The target is the energy transducer TonB from Thalassomonas.

Target sequence: MKPHVLTFLGLLVLTGCNTTPTGHTELPLTEAELLTEKWQQLKRVEPLYPLESAKADKDGCVTLAYVITPDNLVEDIQVLEASNRYFAREAKKALSRWNWSQLKKGTIANPVKTRTRFEFCIEKQGEKQCDITALVNNKTCNGADVVPVVGKKTVTRTYPGK

Starting nanobody, numbered sequentially along the chain: QVQLVESGGGLVQAGGSLRLSCAASRRTSRIYSMAWFRQAPGKEREFVAKILTYIGPPTYGDSVKGRFTISRDKGKNTVYLQMDSLKPEDTAVYYCAADVSPHLSVSPEDFDYWGQGTQVTVSS

In silico complex, binder last:
Amino acid sequence: MKPHVLTFLGLLVLTGCNTTPTGHTELPLTEAELLTEKWQQLKRVEPLYPLESAKADKDGCVTLAYVITPDNLVEDIQVLEASNRYFAREAKKALSRWNWSQLKKGTIANPVKTRTRFEFCIEKQGEKQCDITALVNNKTCNGADVVPVVGKKTVTRTYPGK
Amino acid sequence: QVQLVESGGGLVQAGGSLRLSCAASRRTSRIYSMAWFRQAPGKEREFVAKILTYIGPPTYGDSVKGRFTISRDKGKNTVYLQMDSLKPEDTAVYYCAADVSPHLSVSPEDFDYWGQGTQVTVSS
């Protein structure tokens, strides 16, 4: 009695092998990286309040994920969450305009992926005031690194019958 | 406009403790951080500690880490500086500062409002 079946298992198709690295998408998220002492010289100028949202009396939030390199480049900016595209537009502009190029190089030895949450609140004179400490408690967007953004709506005068 | 009033300065022996307070005399929704700086005679103003009014953690200057603690009164515009294990080199005028932008900078030029200062003298 001779077994004739040496079943040679075929080559398993290897799926998910990525032989070409793609940017920094594989980095783990480091929460609140920019709140650490090594970033003390970073000047985080707040975003402009989007005119479209101010005219509509809309508050909102945005969470951006991004990678910081050892040369202080900001790369791979992704919108994780946004109340609308106008808030996202202004948040991305602000992140890119921070004084990254003025910082000393080598603050970090390897690229770091992190996120920043922007909380937009519009004030209306005599009606609404924004409490920046309360903006941290907003649950719509995620992120422990919060940049509050308070806009002021200028009341436009309306002349009767004109 | 914010007015900042420091208190709690004085004379203390080396190894002693002091607690400084800084109160904003006017409520505002736009104080993003409060900080302590100090200036000894003939020296530049030195960063001591900073706290964000809406999110932790505090930041400290290297010369005071582990000895000084900044804290804030929740719901009030008051910050405190607990100074322990004081040394003669801690002798200075201590200034409270406030920042109305969400900067993490610790440079004096980035703070918008300043108190008048309170003297701390640490004797040998």
């Amino acid at each position: 009695m001779k077994p004739h079946v040496l079943t040679f298992l075929g080559l398993l198709v290897l799926t998910g092998c990525n032989t070409t690295p793609t940017g920094h998408t594989e980095l783990p998220l480091t929460e609140a990286e920019l709140l650490t002492e090594k970033w003390q010289q970073l000047k985080r100028v707040e975003p402009l309040y989007p005119l479209e949202s101010a005219k509509a009396d809309k508050d909102g939030c945005v969470t951006l994920a991004y990678v910081i390199t050892p040369d202080n480049l900001v790369e791979d900016i992704q919108v994780l969450e946004a109340s609308n595209r106008y808030f996202a537009r202004e948040a991305k502009k602000a992140l890119s305009r921070w004084n990254w190029s003025q910082l000393k190089k080598g603050t970090i030895a390897n690229p770091v992926k992190t996120r920043t949450r922007f909380e937009f609140c519009i004030e209306k004179q005599g009606e609404k005031q924004c409490d920046i400490t309360a903006l941290v408690n907003n649950k719509t967007c995620n992120g422990a690194d919060v940049v509050p953004v308070v806009g002021k709506k200028t009341v436009t005068r309306t002349y009767p019958g004109k | 406009q914010v007015q900042l009033v420091e208190s709690g300065g004085g004379l203390v022996q080396a190894g002693g403790s002091l607690r400084l307070s800084c109160a904003a005399s006017r409520r505002t929704s736009r104080i993003y951080s409060m900080a302590w700086f100090r200036q000894a005679p003939g020296k530049e103003r030195e960063f001591v500690a900073k706290i964000l009014t809406y999110i932790g953690p505090p930041t400290y200057g290297d010369s005071v880490k582990g000895r000084f603690t900044i804290s804030r009164d929740k719901g009030k515009n008051t910050v405190y500086l607990q100074m322990d294990s004081l040394k003669p080199e801690d002798t200075a005028v201590y200034y409270c500062a406030a920042d109305v932008s969400p900067h993490l900078s610790v440079s004096p030029e980035d703070f918008d409002y300043w108190g008048q200062g309170t003297q701390v003298t640490v004797s040998s």

Nothing here is measured: every structure and every effect on binding comes from computational prediction.

## Design 1

With p.Tyr54Ser + p.Pro57Tyr + p.Leu104Phe, predicted affinity falls, and no reliable pose emerges. In the starting nanobody, CDR2 Tyr54 rests on TonB Ile132, Val136, Val146 and Pro148, while CDR3 Leu104 lies against TonB Leu34, Leu35 and Arg44. Binder Pro57 only grazes TonB Leu35. Shrinking one hydrophobic contact and enlarging another may both spoil the fit.

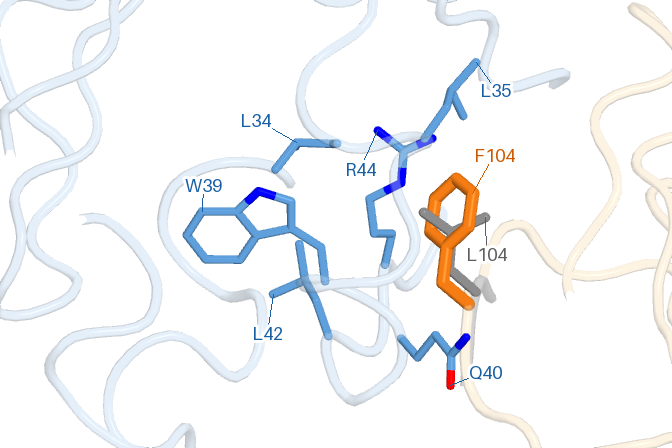
Binder edit p.Leu104Phe near TonB Leu34, Leu35 and Arg44, with the old side chain gray, the new one orange and target residues blue. In every panel, a dashed line is a polar contact in that particular model; some don't hold up in repeat predictions, and the text doesn't count them.

## Design 2

The CDR1 combination p.Ser29Asp + p.Ile31Val + p.Tyr32Asn is predicted to be damaging and leaves the pose uncertain. Binder Ser29 and Ile31 contribute little contact, but Tyr32 covers TonB Ile132 and Pro148 and hydrogen-bonds to the latter's backbone. Asparagine lacks that reach and nonpolar surface, making it the likeliest cause.

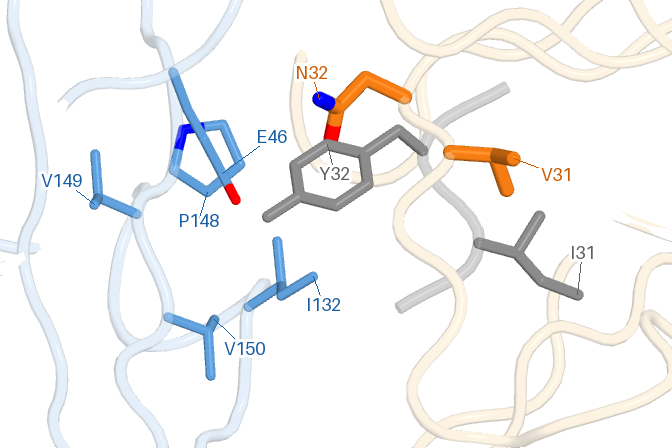
Edits p.Tyr32Asn + p.Ile31Val near TonB Ile132, Pro148 and Val150.

## Design 3

Predicted affinity is lower for p.Leu52Met + p.Tyr54Trp + p.Val106Ser, which has no dependable pose. Binder Leu52 only brushes TonB Leu35. Tryptophan is aromatic but lacks the hydroxyl with which Tyr54 can bond to the backbone of TonB Val146. In CDR3, serine offers less surface than Val106 to lay against TonB Gln40. Either loss could matter.

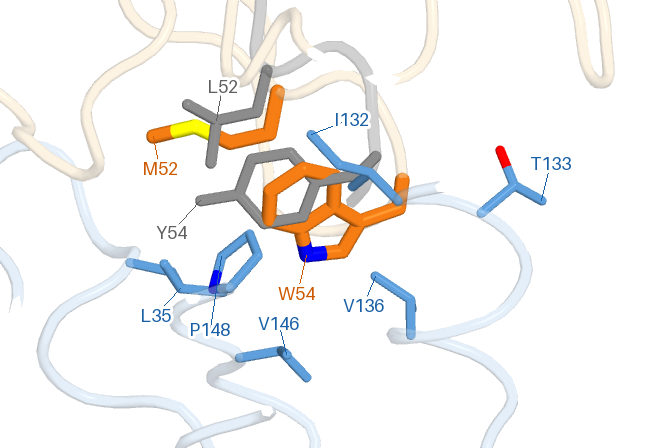
Edits p.Tyr54Trp + p.Leu52Met near TonB Leu35, Val136 and Val146.

## Design 4

Under p.Arg27Leu + p.His103Tyr + p.Leu104His, predicted affinity falls and the binder cannot be placed with confidence. CDR1 Arg27 has no lasting target contact, so suspicion rests on CDR3. There, tyrosine enlarges the ring lying along TonB Lys43 and Arg44, and histidine brings a polar ring toward TonB Leu34 and Leu35.

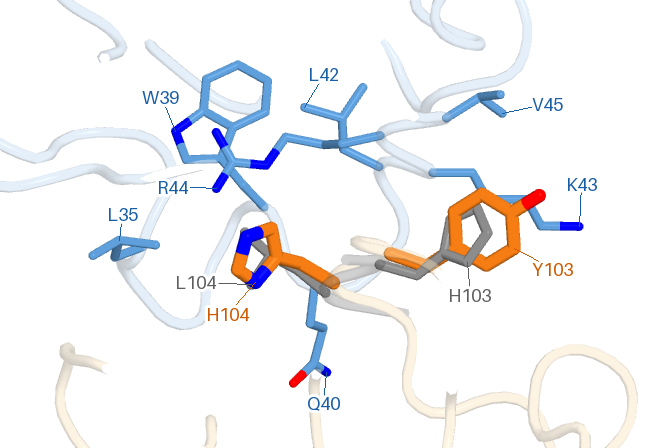
Edits p.Leu104His + p.His103Tyr near TonB Leu35, Lys43 and Arg44.

## Design 5

The pair p.Tyr32Leu + p.Leu104Val is predicted to be damaging, again without a trustworthy pose. Both replacements are hydrophobic, but leucine cannot make Tyr32's side-chain hydrogen bond, and valine may be too short to reach TonB Leu34 and Leu35.

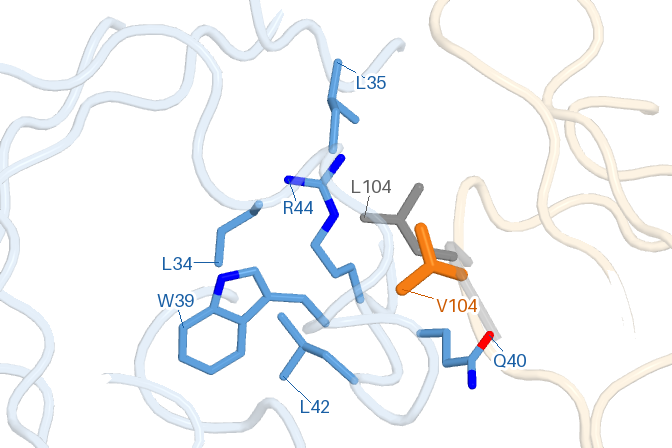
Edit p.Leu104Val near TonB Leu34, Leu35 and Arg44.

## Design 6

For p.Tyr54Phe + p.Leu104Gly, predicted affinity is lower and the pose is unresolved. Phenylalanine removes just the hydroxyl of binder Tyr54, whereas glycine removes the whole Leu104 side chain and loosens CDR3. The result therefore says little about the hydroxyl alone.

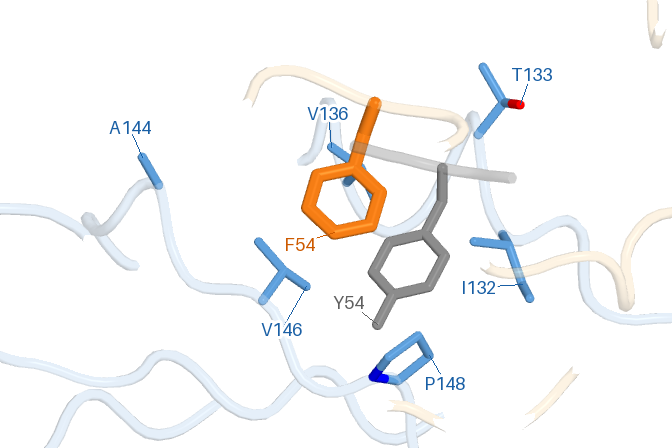
Edit p.Tyr54Phe near TonB Ile132, Val136 and Val146.

## Design 7

Predicted affinity falls with p.Tyr32Val + p.His103Trp, and no convincing complex forms in the prediction. Valine probably cannot span TonB Ile132 and Pro148 as Tyr32 does, and tryptophan may crowd TonB Lys43 and Arg44. The starting nanobody remains the current lead.

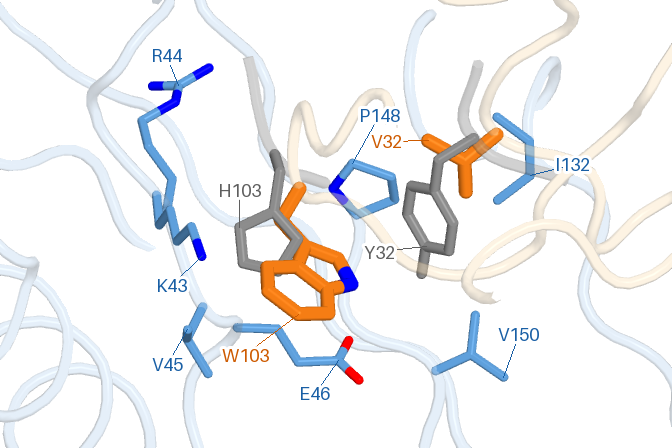
Edits p.His103Trp + p.Tyr32Val near TonB Lys43, Arg44, Ile132 and Pro148.

## Design 8

With p.Val100Leu + p.Ser107Asp, both in CDR3, predicted affinity rises sharply. Binder Ser107 hydrogen-bonds to TonB Gln41; aspartate instead forms a salt bridge with TonB Lys43. Leu100 just reaches TonB Glu46, where valine has no steady contact.

Elsewhere, binder Ser29 gains backbone bonding to TonB Ile132, Tyr32 bonds to TonB Arg44, and Leu52 settles on TonB Leu35, although both tyrosines lose some packing. The charge pair is a plausible source of the gain, but is not isolated. This design becomes the current lead.

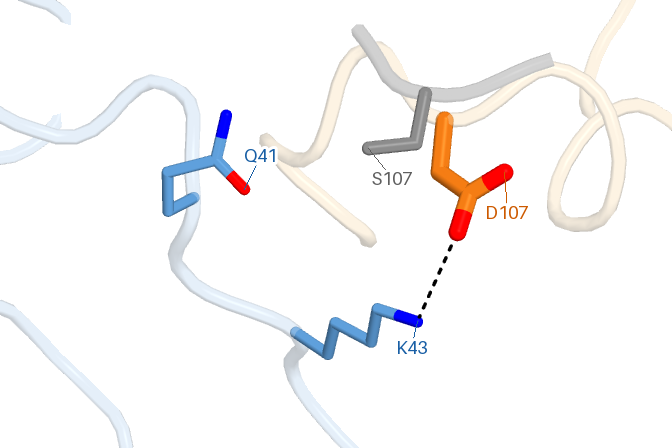
Edit p.Ser107Asp beside TonB Gln41 and Lys43.

## Design 9

Predicted affinity is much higher with p.Arg30Val + p.Asp99Gly + p.Asp110Ile. In the current lead, CDR1 Arg30 pairs with TonB Glu123 but also sits near the like-charged TonB Lys152. Valine sheds both interactions, keeps contact with TonB Val150 and adds TonB Ile132. CDR3 Ile110 gives up aspartate's salt bridge to TonB Lys43 yet still lies against that lysine, whose long stem suits a nonpolar neighbor.

Binder position 99 has no steady contact before or after, so any effect is probably indirect. Tyr54 recovers its packing on TonB Ile132 and Pro148, while the contacts that Ser29, Tyr32 and Leu52 gained in design 8 disappear. All three edits carry forward.

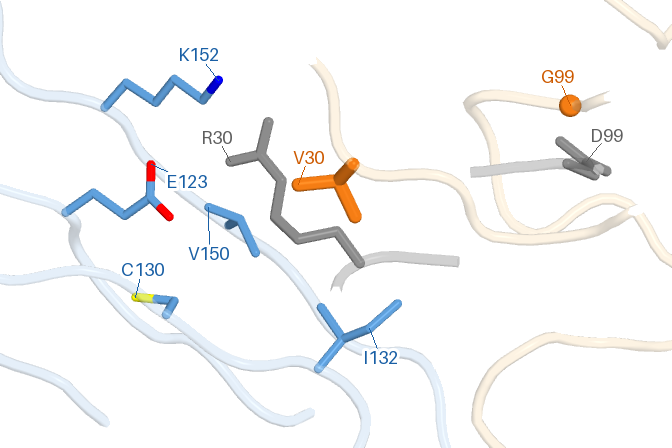
Edits p.Arg30Val + p.Asp99Gly, with TonB Glu123, Ile132, Val150 and Lys152.

## Design 10

The CDR3 pair p.Ser105Glu + p.Ile110Glu is predicted to be severely damaging, with no reliable pose. In the current lead, Ser105 fits against TonB Gln41 and Lys43 and bonds backbone to backbone with TonB Leu42. Although glutamate complements lysine in charge, it may crowd this spot, and both new carboxylates may repel binder Asp107.

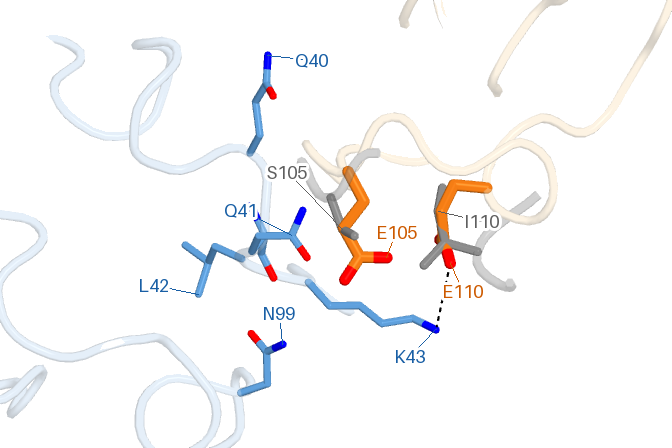
Edits p.Ser105Glu + p.Ile110Glu near TonB Gln41, Leu42 and Lys43.

## Design 11

With p.Val30Arg + p.Pro57Thr, predicted affinity rises. The restored Arg30 only skims TonB Glu123 and Cys130, giving up valine's packing, and CDR2 Thr57 grazes TonB Leu35 just as proline does. These contacts do not explain the gain.

The surrounding shifts may: binder Ser29 now bonds to the backbone of TonB Cys130 and rests on TonB Asp131, while Tyr32 trades its bond to TonB Pro148 for one to TonB Arg44. Some contact is lost at binder Tyr54 and His103. This becomes the current lead, suggesting that valine at position 30 is not essential to the earlier gain.

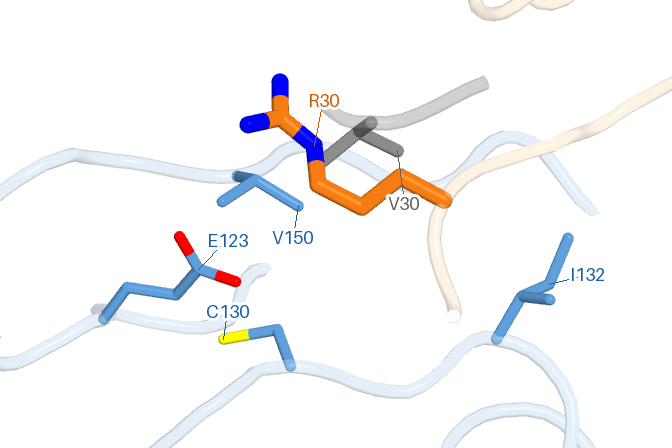
Edit p.Val30Arg near TonB Glu123, Cys130, Ile132 and Val150.

## Design 12

Predicted affinity falls steeply for p.Arg30Tyr + p.Leu104Tyr, and the pose becomes uncertain. Binder Arg30 has little contact to lose. Leu104, however, now nestles among TonB Leu34, Leu35, Leu42 and Arg44 and shares backbone bonding with TonB Leu42, an arrangement that a rigid ring may disrupt.

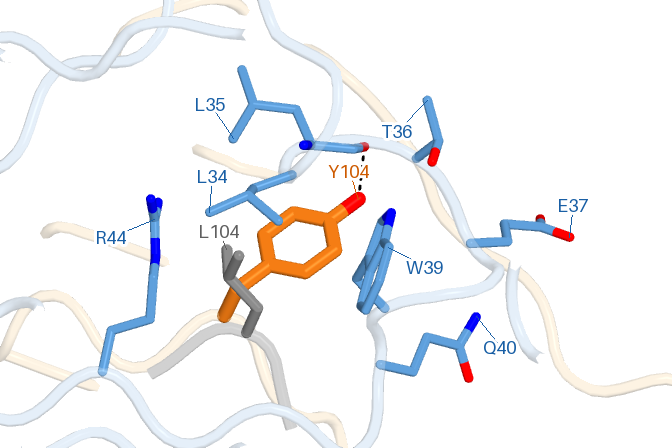
Edit p.Leu104Tyr near TonB Leu34, Leu35 and Arg44.

## Design 13

Combining p.His103Asp + p.Leu104Tyr gives a far lower predicted affinity. Binder Asp103 stays against TonB Lys43 and Arg44, but forms no salt bridge and loses histidine's bond to the arginine's backbone. Tyr104 keeps TonB Leu35 but turns toward TonB Thr36, Glu37 and Gln40, abandoning the backbone bond to TonB Leu42. Binder Ile110 also leaves TonB Lys43. The shift supports the idea that a ring fits poorly at position 104.

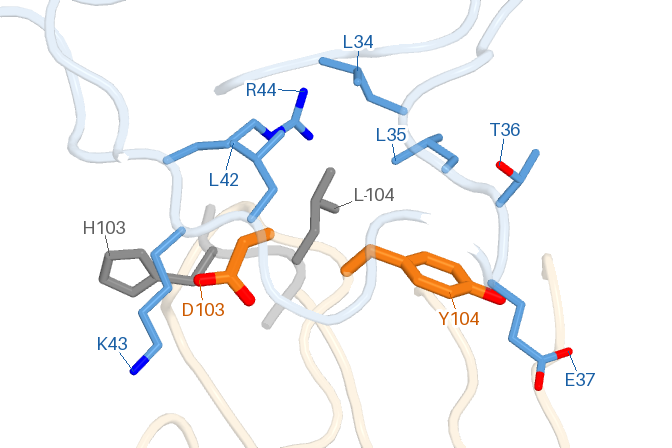
Edits p.Leu104Tyr + p.His103Asp near TonB Leu35, Glu37, Lys43 and Arg44.

## Design 14

The pair p.Leu104Arg + p.Asp107Asn is predicted to be tolerated, leaving affinity about level. Binder Arg104 retains contact with TonB Leu35, Leu42 and Arg44, keeps the backbone pairing, and adds hydrogen bonds to the backbone of TonB Leu34, Leu35 and Thr36. Its flexible stem apparently substitutes for leucine.

Binder Asn107 exchanges the salt bridge to TonB Lys43 for a hydrogen bond to TonB Gln41, and CDR1 contacts rearrange. Gains and losses may cancel. Design 11 stays the current lead.

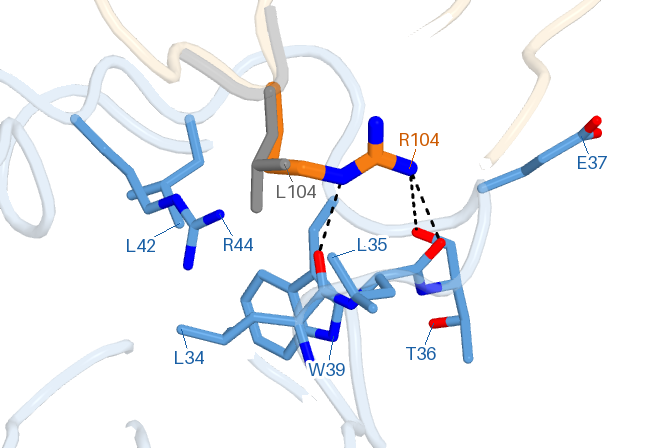
Edit p.Leu104Arg near TonB Leu34, Leu35, Thr36 and Leu42.

## Design 15

With p.Tyr54His + p.Ser105Gln, predicted affinity is much lower. Binder His54 still touches TonB Ile132 and Val136, but loses tyrosine's packing on TonB Val146 and its bonds to the backbone of TonB Ala144 and Val146, probably through shorter reach. Gln105 keeps serine's contacts and adds backbone bonding to TonB Gln40. Even so, the salt bridge from binder Asp107 breaks, and Tyr32 and Leu104 lose some packing.

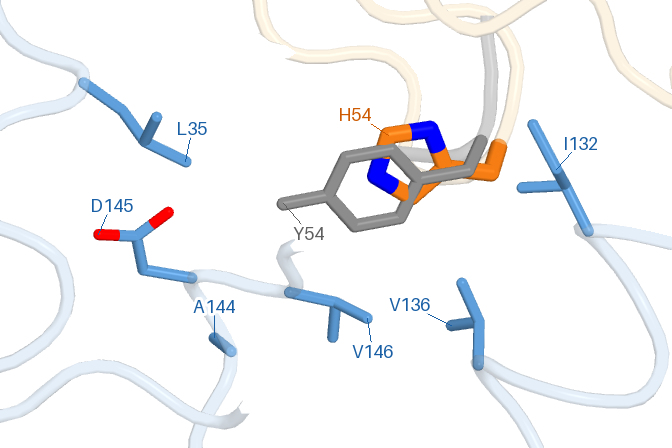
Edit p.Tyr54His near TonB Ile132, Val136, Ala144 and Val146.

## Design 16

The edits p.Ser105Arg + p.Val106Phe are predicted to be strongly damaging. Binder Arg105 spreads along TonB Gln40 to Lys43, but its backbone bonding moves from TonB Leu42 to Gln40. Phe106 still touches TonB Gln40 but loses valine's backbone bond there. Binder Leu104 detaches from TonB Leu42, and Asp107 loses its salt bridge. The extra bulk seems to push CDR3 out of register.

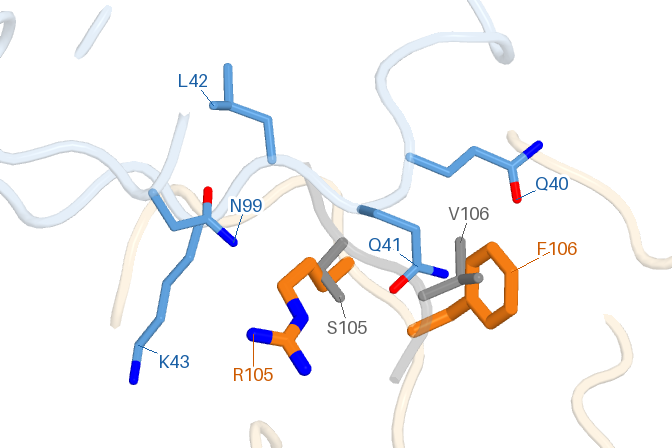
Edits p.Ser105Arg + p.Val106Phe along TonB Gln40, Gln41, Leu42 and Lys43.

## What the predictions favor

Design 11 is the best overall, with a confidently modelled interface and a far higher predicted affinity than the start. It carries p.Pro57Thr + p.Asp99Gly + p.Val100Leu + p.Ser107Asp + p.Asp110Ile.

Final sequence: QVQLVESGGGLVQAGGSLRLSCAASRRTSRIYSMAWFRQAPGKEREFVAKILTYIGTPTYGDSVKGRFTISRDKGKNTVYLQMDSLKPEDTAVYYCAAGLSPHLSVDPEIFDYWGQGTQVTVSS

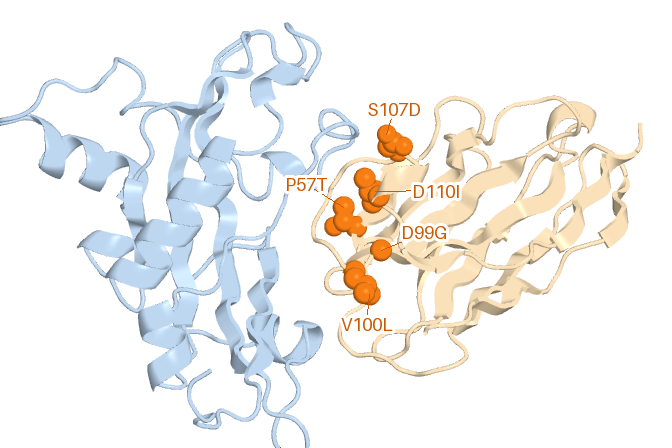
The whole final complex, with TonB pale blue, the binder pale orange and side chains that differ from the start as orange spheres.

The predictions favor a CDR3 that runs along TonB Gln40 to Arg44, held by backbone hydrogen bonds. On the binder, this means histidine at 103, leucine at 104, a small serine at 105 and valine at 106. Arginine at 104 is tolerated, at least alongside Asn107. TonB Lys43 appears well served by an acidic residue at binder position 107 and a nonpolar one at 110.

The hydrophobic patch around TonB Ile132, Val136, Val146 and Pro148 favors binder Tyr32 and Tyr54, whose rings pack while their hydroxyls can reach the target backbone. Binder Leu52 and Ile55 cover TonB Leu35, Ser29 meets TonB Cys130 to Ile132, and framework Lys65 pairs with TonB Glu37. Binder position 30 accepts valine or arginine.

Because every design combines edits, these preferences remain inferences. The predictions argue against replacing either tyrosine or His103, putting a ring or a smaller residue at 104, enlarging 105, or crowding more acidic side chains around TonB Lys43.